# Minibinder substitutions at a helical site on a PIR superfamily protein

The site on this Plasmodiidae PIR superfamily protein posed a problem of mixed chemistry. Leucine, isoleucine and aromatic side chains lay among numerous lysines, so a binder had to cover nonpolar surface while leaving charged groups paired or solvated. The starting design was a 65-residue minibinder with three helices.

Target sequence: MSTSIEGVENNADFKLKSEINSIEKELKNWFIKRRLNMELNYSLKQLFDNYNFVGLSINKSMDLKDKMLWYDMVNGKPEVEDTLSIDAKEYKADKYCNLWNASTTVDNPCRLVGSIYFRCLKNNYKLNQLDREHKCIHSFINFNNCRKALKLQQANNIKNSIIKQTTEDTTAKALFERRSALLDMLEGER

Starting binder: MSPFSRFFSRMRGFFSRILRRMRDRLSPREREILRRLIDYARDYERGRFTAESALEFIDLFVEIF

Predicted structure:
């Protein structure tokens, strides 16, 4: 003769096991995302590759001096360029143009505007720094605006990915706690 | 080896070389930012990644680069 107590406990156990299974499916998906870390890894690589002259960190033939020249140029810091010989100014201007051309791919939305700017600098290498900057001001504005917009877009994408991951991790923590409580109920801990 | 860890090892080296090679051309603020970026990159290389530090790392990177 069956008892109503056994029927109620079996139905309650089924509901508990069903909820546990649902939680475990969500936690599996979370573990896969977290272990691969795909969104964050791709966003970080995209940001740093674009700022490191897309491909500069991949192109191991470029030494630190070339990367420092790019740093100075991008940040607009004064250099002692006006003390350089004409030959040294030509070499430096040609080097910057080559660095930009070598570092950009079709994926970089600023490739064309950058090429226009660095070609202007190369064509005017004999001018002192102030006059060359004035000569090339319009191409610099276009390049710098493109570069700043790309930087902010990529930074925002990474921040959004970090916030999303944090929210997902908080939810996963709550699901782990809920799963533990449901398992205790199944074990009859009262 | 995680590509994430290797990536930050390279970035730590890059920031360190800038700080060493360009110290006299950097403002005190820029030197401090580079030191903080190096410290964050070292933590991330060692697996100590947190959301709060990552948000600041991105803001500092955008400020100087």
């Amino acid at each position: 003769m069956s008892t109503s107590i056994e029927g109620v406990e079996n139905n309650a156990d089924f509901k508990l096991k069903s909820e546990i299974n649902s939680i475990e499916k969500e936690l599996k998906n979370w573990f896969i995302k977290r272990r691969l870390n795909m969104e964050l890894n791709y966003s970080l690589k995209q940001l740093f590759d674009n700022y490191n002259f897309v491909g500069l960190s991949i192109n191991k033939s470029m030494d630190l001096k070339d990367k420092m020249l790019w740093y100075d140029m991008v940040n607009g810091k004064p250099e002692v360029e006006d003390t350089l010989s004409i030959d040294a100014k030509e070499y430096k201007a040609d080097k910057y143009c080559n660095l930009w051309n070598a570092s950009t791919t079709v994926d970089n939305p600023c490739r064309l505007v950058g090429s226009i700017y660095f070609r202007c600098l190369k064509n005017n290498y004999k001018l002192n720094q102030l006059d060359r900057e004035h000569k090339c001001i319009h191409s610099f504005i276009n390049f710098n605006n493109c570069r700043k917009a790309l930087k902010l877009q990529q930074a925002n994408n990474i921040k959004n990915s970090i916030i999303k991951q944090t929210t997902e991790d908080t939810t996963a923590k709550a699901l782990f706690e809920r799963r533990s409580a449901l398992l205790d109920m199944l074990e009859g801990e009262r | 080896m995680s590509p994430f860890s290797r990536f930050f090892s390279r970035m730590r080296g890059f920031f360190s070389r800038i700080l060493r090679r360009m110290r006299d051309r950097l403002s005190p603020r820029e030197r401090e930012i580079l030191r903080r970026l190096i410290d964050y990159a070292r933590d991330y290389e060692r697996g100590r990644f947190t959301a709060e530090s990552a948000l600041e790392f991105i803001d500092l990177f955008v400020e100087i680069f």

Nothing was measured in the laboratory; every structure and outcome was computed. Each mutant was built on and compared with the best design up to that point, termed the reference. All substitutions were in the binder, and their effects could not be separated when made together.

## The nonpolar face around target Leu44 and Phe48

The first mutant combined p.Phe49Leu and p.Ile64Val. Loop residue Phe49 had rested on target Leu40, while Ile64 in helix 3 grazed target Tyr71 and Asn75. Binding was predicted to be stronger, and this mutant became the reference. In a shifted pose, Leu49 reached target Leu40, Asn41 and Leu44, whereas Val64 had no persistent partner. A flexible aliphatic side chain may have fitted beside the target leucines better than a ring.

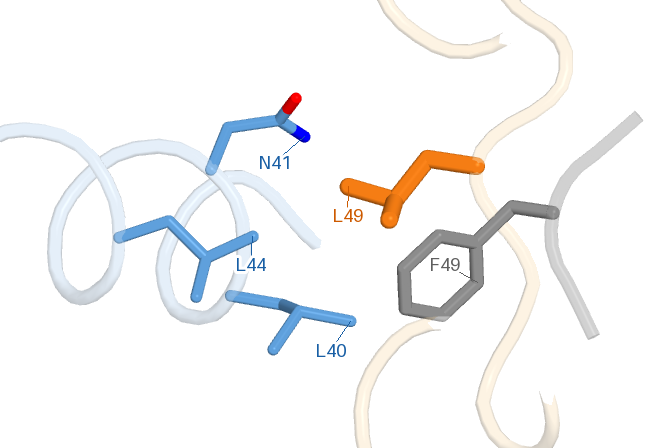
Binder p.Phe49Leu beside target Leu40, Asn41 and Leu44, with the old side chain gray, the new one orange and target residues blue. Each close-up shows one of several predicted models, with close polar atoms joined by dashes; the text counts only contacts that most of the models share.

Next came p.Met11Tyr, p.Asp59Glu and p.Phe65Glu. Met11 had contacted target Phe48, Asp59 had paired with target Lys159, and terminal Phe65 had lain against target Tyr51 and Trp70. The mutant was predicted to bind far worse and was set aside. No reliable pose emerged, although placing a carboxylate among aromatic rings was one plausible cost.

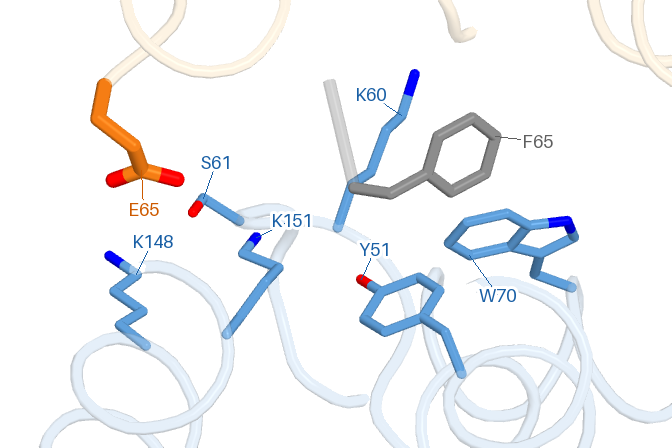
Binder p.Phe65Glu, overlaid on the earlier pose, near target Tyr51, Trp70 and Lys151.

The substitutions p.Phe4Tyr, p.Phe14Leu and p.Phe65Tyr altered three rings. Phe4 had touched target Asn41, Tyr42 and Lys45; Phe14, target Phe48, Trp70 and Val74; and Phe65, target Tyr51 and Trp70. Modeling suggested that affinity was roughly retained, and the reference stayed. The pose moved, but Tyr4 kept its partners, Leu14 kept target Phe48 and Tyr65 kept target Tyr51. These conservative exchanges apparently preserved enough nonpolar contact.

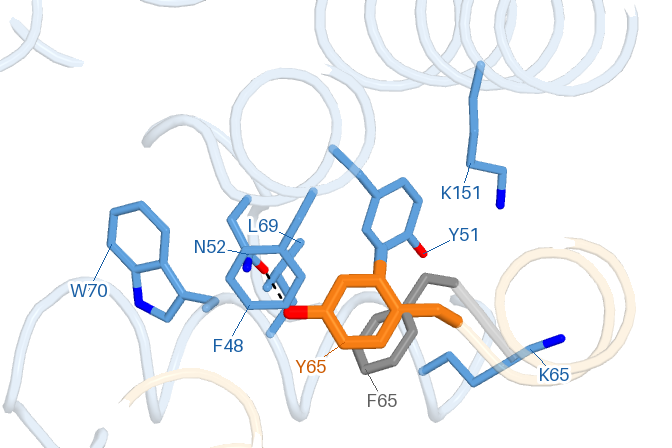
Binder p.Phe65Tyr near target Phe48, Tyr51 and Trp70.

In the mutant with p.Met22Leu and p.Ile58Lys, the original methionine had met target Met62, Trp70 and Met73, and the isoleucine target Leu44, Ala155, Ile158 and Lys159. It was a far weaker predicted binder and was rejected. No pose could be assigned with confidence. Lys58 would have brought a positive charge into nonpolar surroundings beside target Lys159, a likely penalty.

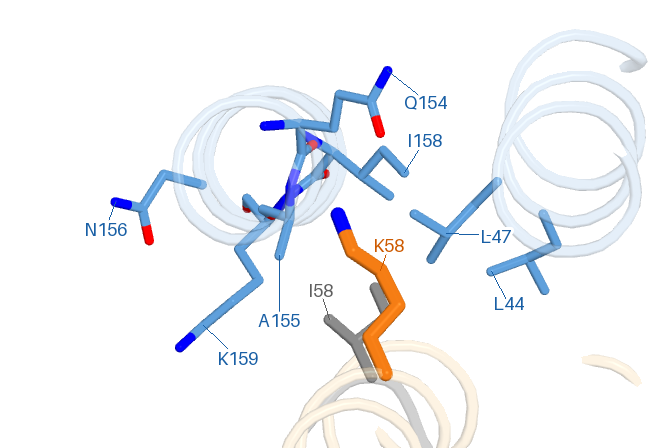
Binder p.Ile58Lys, overlaid on the earlier pose, among target Leu44, Ala155, Ile158 and Lys159.

The single substitution p.Phe8Trp enlarged a helix 1 ring that had packed against target Leu44. Computed binding was stronger, making this the reference. Trp8 kept that contact and added a hydrogen bond to target Asn41, probably because indole supplies a donor that phenylalanine lacks. The pose also shifted, bringing binder Met22 onto target Tyr71 and binder Arg25 into a salt bridge with target Asp72.

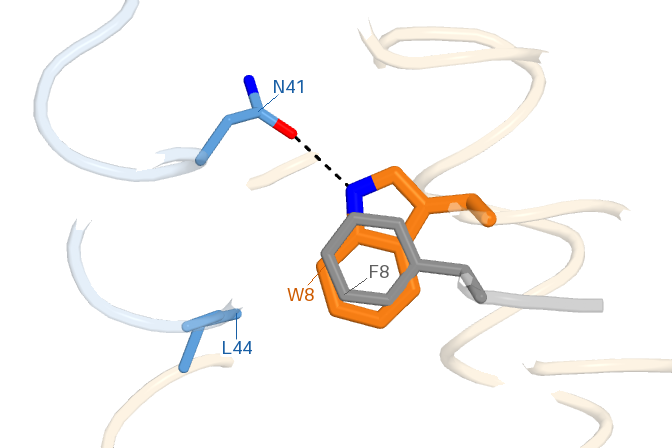
Binder p.Phe8Trp with target Asn41 and Leu44.

## Helices 2 and 3 and the charged border

The C-terminal region received p.Val62Ile, p.Val64Leu and p.Phe65Gln. Val62 had contacted target Lys151; Val64, target Tyr71; and Phe65, target Tyr51 and Tyr71. This mutant was expected to bind worse and was not kept. In an altered pose, Ile62 met target Leu152 and Ala155, Leu64 met target Ile58, and Gln65 made only glancing contacts. Losing the terminal aromatic packing and the bridge from binder Arg25 to target Asp72 may have outweighed these additions.

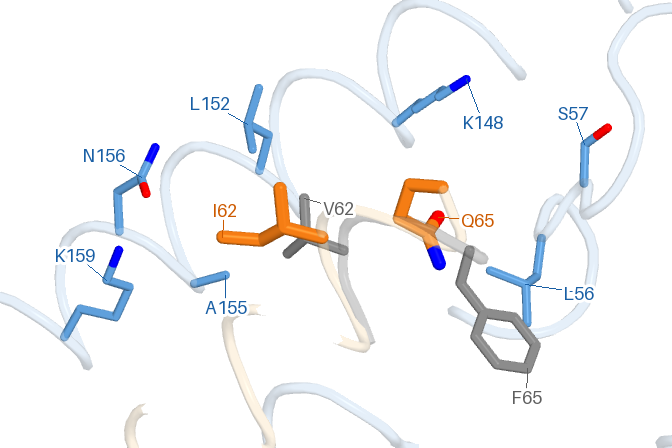
Binder p.Phe65Gln and p.Val62Ile near target Leu56, Ser57, Lys148, Leu152 and Ala155, with the old binder overlaid on the new pose.

Another mutant paired p.Arg17Met with p.Ile58Leu. Arg17 had lain along target Leu64 and Met68, and Ile58 against target Leu44, Leu47, Ala155 and Lys159. Modeling indicated a loss of affinity, so the reference stood. Met17 touched target Leu64 and Lys67, while Leu58 exchanged target Leu47 for Ile158. Binder Tyr44, Ala54 and Phe57 lost their contacts with target leucines, suggesting that leucine's different branching had unsettled the nearby packing.

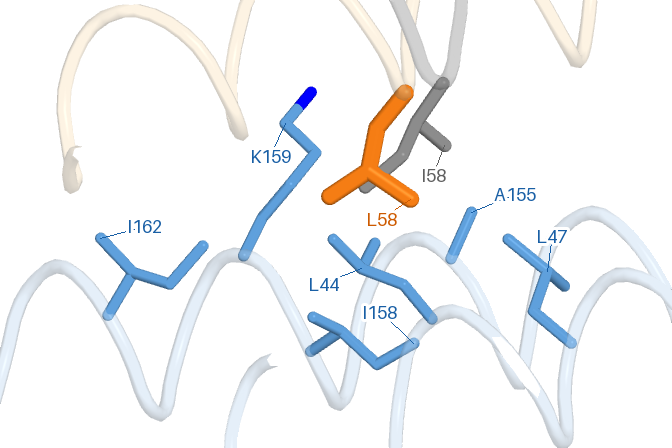
Binder p.Ile58Leu among target Leu44, Leu47, Ala155, Ile158 and Lys159.

On helix 2, p.Tyr44Asp replaced a ring that had rested on target Leu44. The mutant was a weaker binder in the prediction and was dropped. Asp44 found no lasting partner, presumably being too short and polar to cover the leucine.

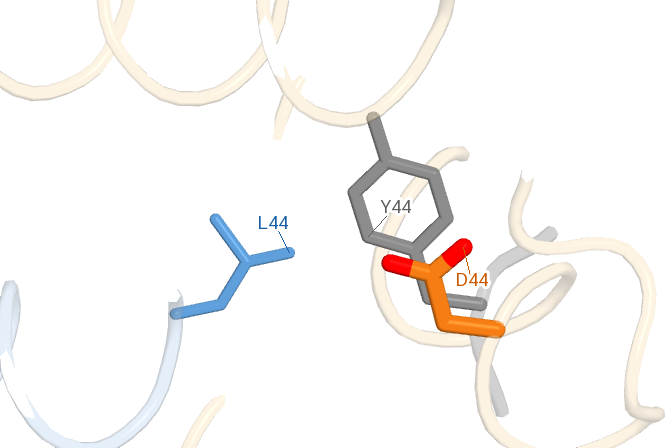
Binder p.Tyr44Asp with target Leu44.

The substitutions p.Glu30Asp and p.Asp59Ile changed the salt-bridge partners of target Lys77 and Lys159, respectively. Predicted binding was much weaker, and neither was retained. Asp30 scarcely reached Lys77, and Ile59 had no stable contact. Both ion pairs had disappeared, apparently one through shortening and the other through loss of charge.

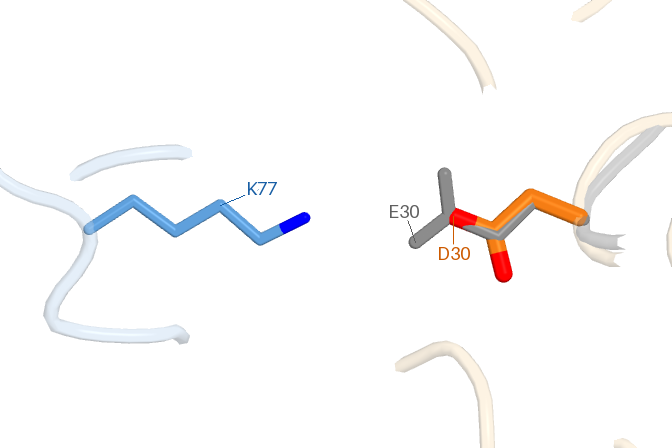
Binder p.Glu30Asp near target Lys77, with the old binder overlaid on the new pose.

The combination p.Phe57Ser, p.Asp59Gly and p.Phe65Asp followed. Phe57 had contacted target Leu47; Asp59, target Lys159; and Phe65, target Tyr51 and Tyr71. The mutant was computed to bind far worse and was discarded. Its placement was uncertain, but removing two rings and a salt bridge, with a glycine that could loosen helix 3, offered several possible causes.

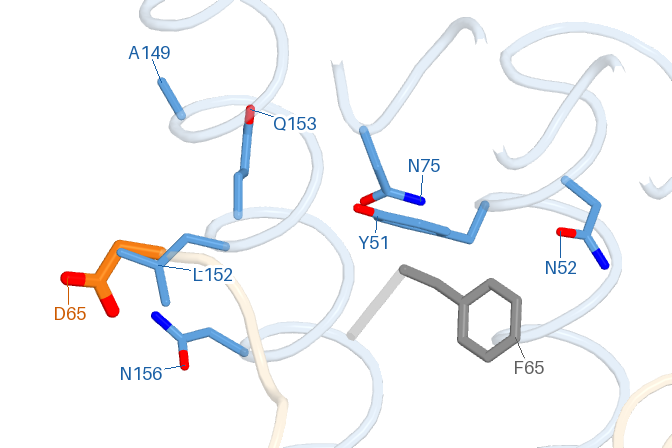
Binder p.Phe65Asp, overlaid on the earlier pose, near target Tyr51, Asn52 and Asn75.

## Helix 1 near target Lys67, and helix 3 near target Ala155

Three helix 1 arginines were exchanged through p.Arg10Lys, p.Arg17Glu and p.Arg21Tyr. Arg10 had lacked a regular partner, Arg17 had touched target Leu64 and Met68, and Arg21 had touched target Met68. Modeling suggested a large gain in affinity, and the mutant became the reference. Glu17 formed a salt bridge with target Lys67, Tyr21 lay on target Leu64, and Lys10 remained unengaged. Reversing the charge beside a lysine and covering a leucine with a ring could both have contributed.

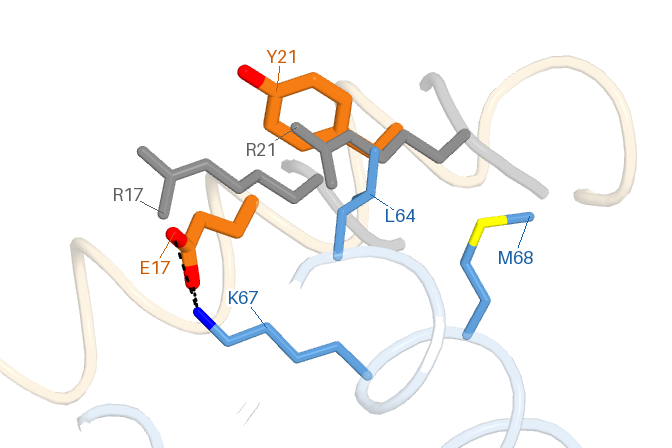
Binder p.Arg17Glu and p.Arg21Tyr with target Leu64, Lys67 and Met68.

The next mutant carried p.Ala41Leu, p.Ile58Val and p.Val62Ala. Ala41 had made no sustained contact, Ile58 had sat among target Leu44, Leu47, Ala155, Ile158 and Lys159, and the Val62 backbone had hydrogen-bonded to target Lys151. It was a stronger predicted binder and was adopted as the reference. Leu41 stayed off the target, Val58 kept Leu47, Ala155 and Lys159, and Ala62 preserved the backbone bond. Smaller side chains may have let the binder settle closer, since its Phe7, Trp8 and Met11 gained contacts.

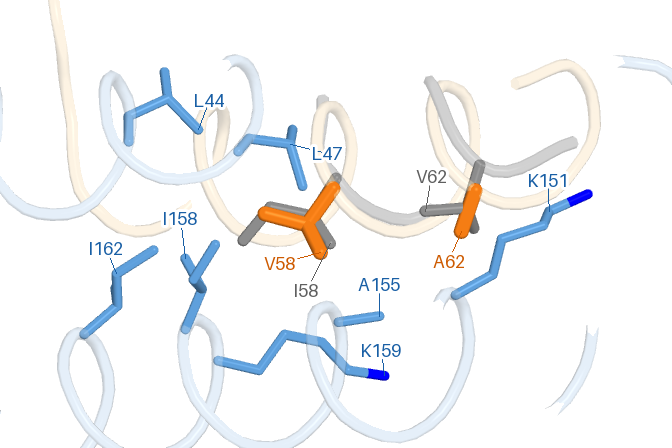
Binder p.Ile58Val and p.Val62Ala near target Leu47, Lys151, Ala155 and Lys159.

The substitutions p.Met22Ser, p.Leu49Tyr and p.Val58Leu were then combined. Met22 had covered target Met68 and Tyr71; Leu49, target Leu40 and Asn41; and Val58, target Leu47, Ala155 and Lys159. Modeled binding was far weaker, leaving the reference unchanged. No dependable pose was obtained. Serine offered little nonpolar surface, and the two larger residues may have fitted poorly.

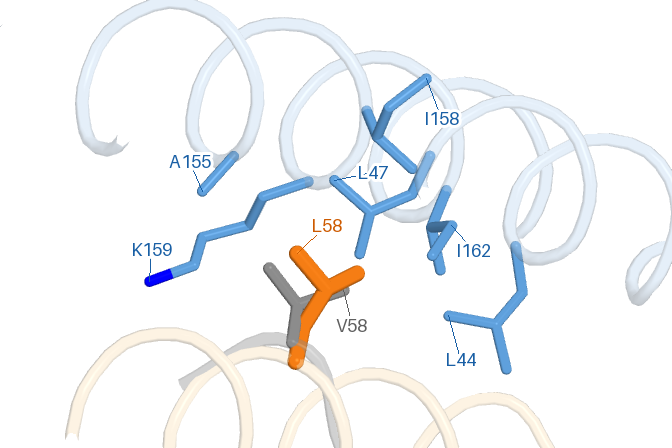
Binder p.Val58Leu among target Leu44, Leu47, Ala155 and Lys159.

## The margins of the interface

Helix 1 received p.Phe7Tyr, p.Lys10Gln and p.Arg25Phe. In the reference, Phe7 contacted target Lys45, Phe48 and Val54, Lys10 touched target Ile58, and Arg25 paired with target Asp72. The mutant was expected to bind much worse and was rejected. Tyr7 traded Val54 for target Leu56, which Gln10 also touched. Phe25 retained packing on target Met68 but could not form the salt bridge, one likely cost.

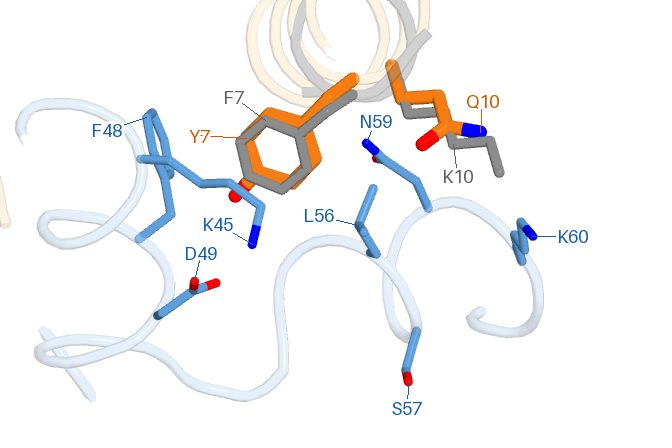
Binder p.Phe7Tyr and p.Lys10Gln near target Lys45, Phe48 and Leu56.

With p.Lys10Met, p.Ala51Leu and p.Ala54Gly, the residues replaced had respectively touched target Ile58, brushed target Leu40, Ile162 and Thr166, and packed against target Leu44. Modeling pointed to reduced affinity, and the mutant was not retained. Leu51 engaged target Ile162, Ile163 and Thr166, but Met10 and Gly54 made only marginal contacts, and binder Leu49 lost its backbone bond to target Asn37. Glycine may have weakened both packing and helix 3.

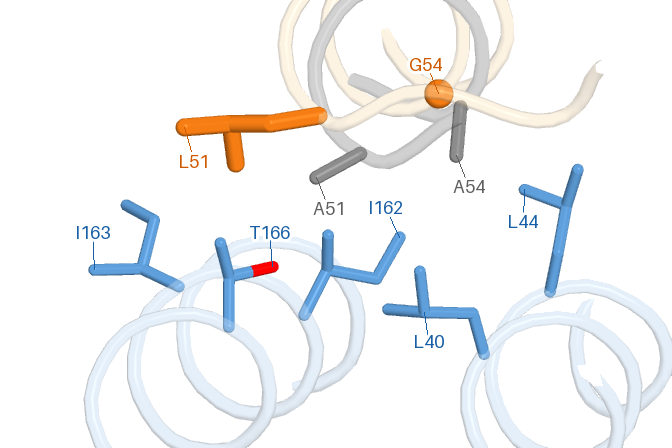
Binder p.Ala51Leu and p.Ala54Gly near target Leu40, Leu44, Ile162, Ile163 and Thr166.

Another mutant contained p.Glu17Gln, p.Tyr21Phe and p.Val64Thr. Glu17 had paired with target Lys67, Tyr21 had covered target Leu64, and Val64 had contacted target Tyr71 and Asn75. It was a much weaker binder by prediction and was set aside. Phe21 kept its partner, but Gln17 offered only a hydrogen bond and Thr64 hardly touched the target. Neutralizing the ion pair and making a packing residue polar were both plausible causes.

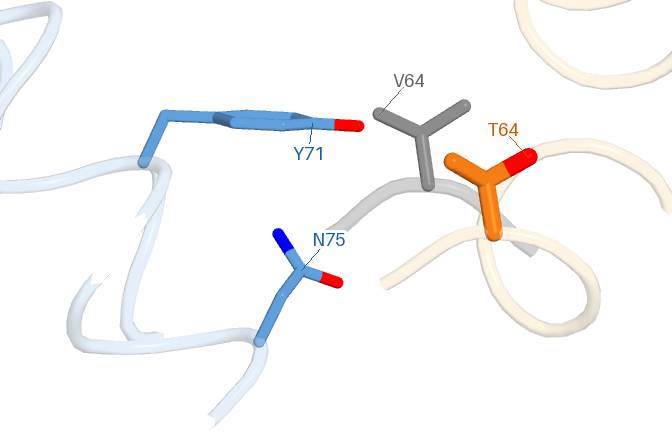
Binder p.Val64Thr with target Tyr71 and Asn75.

The set p.Tyr44Lys, p.Leu49Phe and p.Val64Ala altered residues that had packed on target Leu44, on target Leu40 and Asn41, and on target Tyr71, respectively. Binding was computed to be far weaker, so the reference remained. Lys44 hydrogen-bonded to target Asn41, Phe49 touched only target Leu44, and Ala64 kept just its backbone bond to target Asn75. The new polar contact apparently did not repay the lost packing.

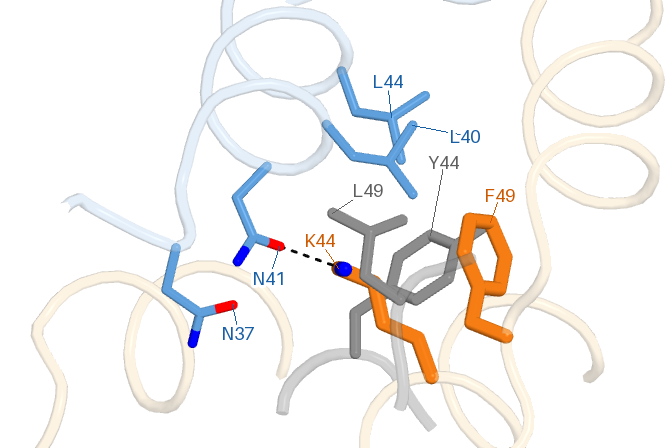
Binder p.Leu49Phe and p.Tyr44Lys near target Asn37, Leu40, Asn41 and Leu44.

The substitutions p.Phe7Tyr, p.Glu17Arg and p.Tyr44Lys were also examined together. Phe7 had contacted target Lys45, Phe48 and Val54; Glu17, target Lys67; and Tyr44, target Leu44. This mutant was predicted to bind far worse and was not adopted. Tyr7 hydrogen-bonded to target Asp49, and Lys44 touched target Leu44 and bonded to target Asn41, while binder Trp8 lost its own bond to that asparagine. Arg17 placed a like charge beside Lys67, probably turning attraction into repulsion.

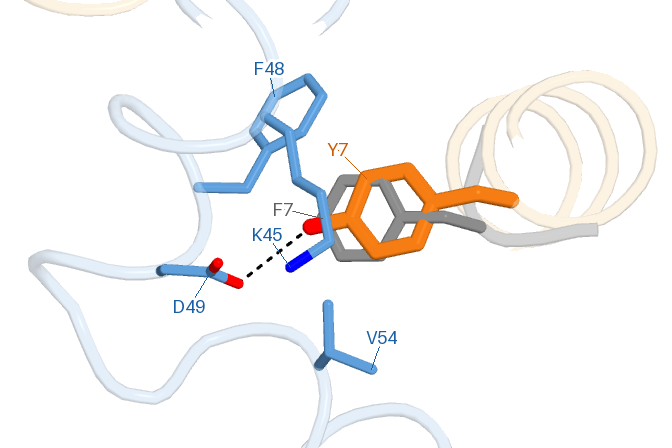
Binder p.Phe7Tyr near target Lys45, Phe48, Asp49 and Val54.

## Requirements of the site

The best design carried p.Phe8Trp, p.Arg10Lys, p.Arg17Glu, p.Arg21Tyr, p.Ala41Leu, p.Phe49Leu, p.Ile58Val, p.Val62Ala and p.Ile64Val. Its interface was modeled with confidence, and its predicted binding far exceeded that of the starting design.

Final binder: MSPFSRFWSKMRGFFSEILRYMRDRLSPREREILRRLIDYLRDYERGRLTAESALEFVDLFAEVF

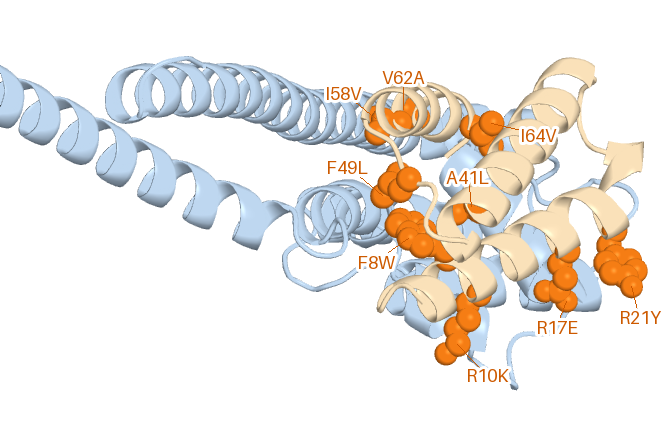
The final complex, with the target pale blue, the binder pale orange and side chains differing from the start shown as orange spheres.

The predictions favored a broad nonpolar face. Binder Phe7, Trp8, Met11, Phe14, Phe15, Phe57 and Phe61 covered target Leu44, Leu47, Phe48 and Phe53, while binder Met22, Val64 and an aromatic residue at 65 met target Tyr71. Single substitutions supported tryptophan at binder position 8, which also bonded to target Asn41, and tyrosine over aspartate at 44. Combined mutants suggested leucine at 49, tyrosine at 21 and compact side chains at 58 and 62.

Around this face, the predictions favored complementary charges: binder Glu17, Glu30 and Asp59 opposite target Lys67, Lys77 and Lys159, and binder Arg25 opposite target Asp72. With the caution that most were tested in combination, the changes to avoid were those that broke these pairs, placed charged or small polar residues at binder positions 22, 44, 57, 58, 64 or 65, or put glycine in helix 3.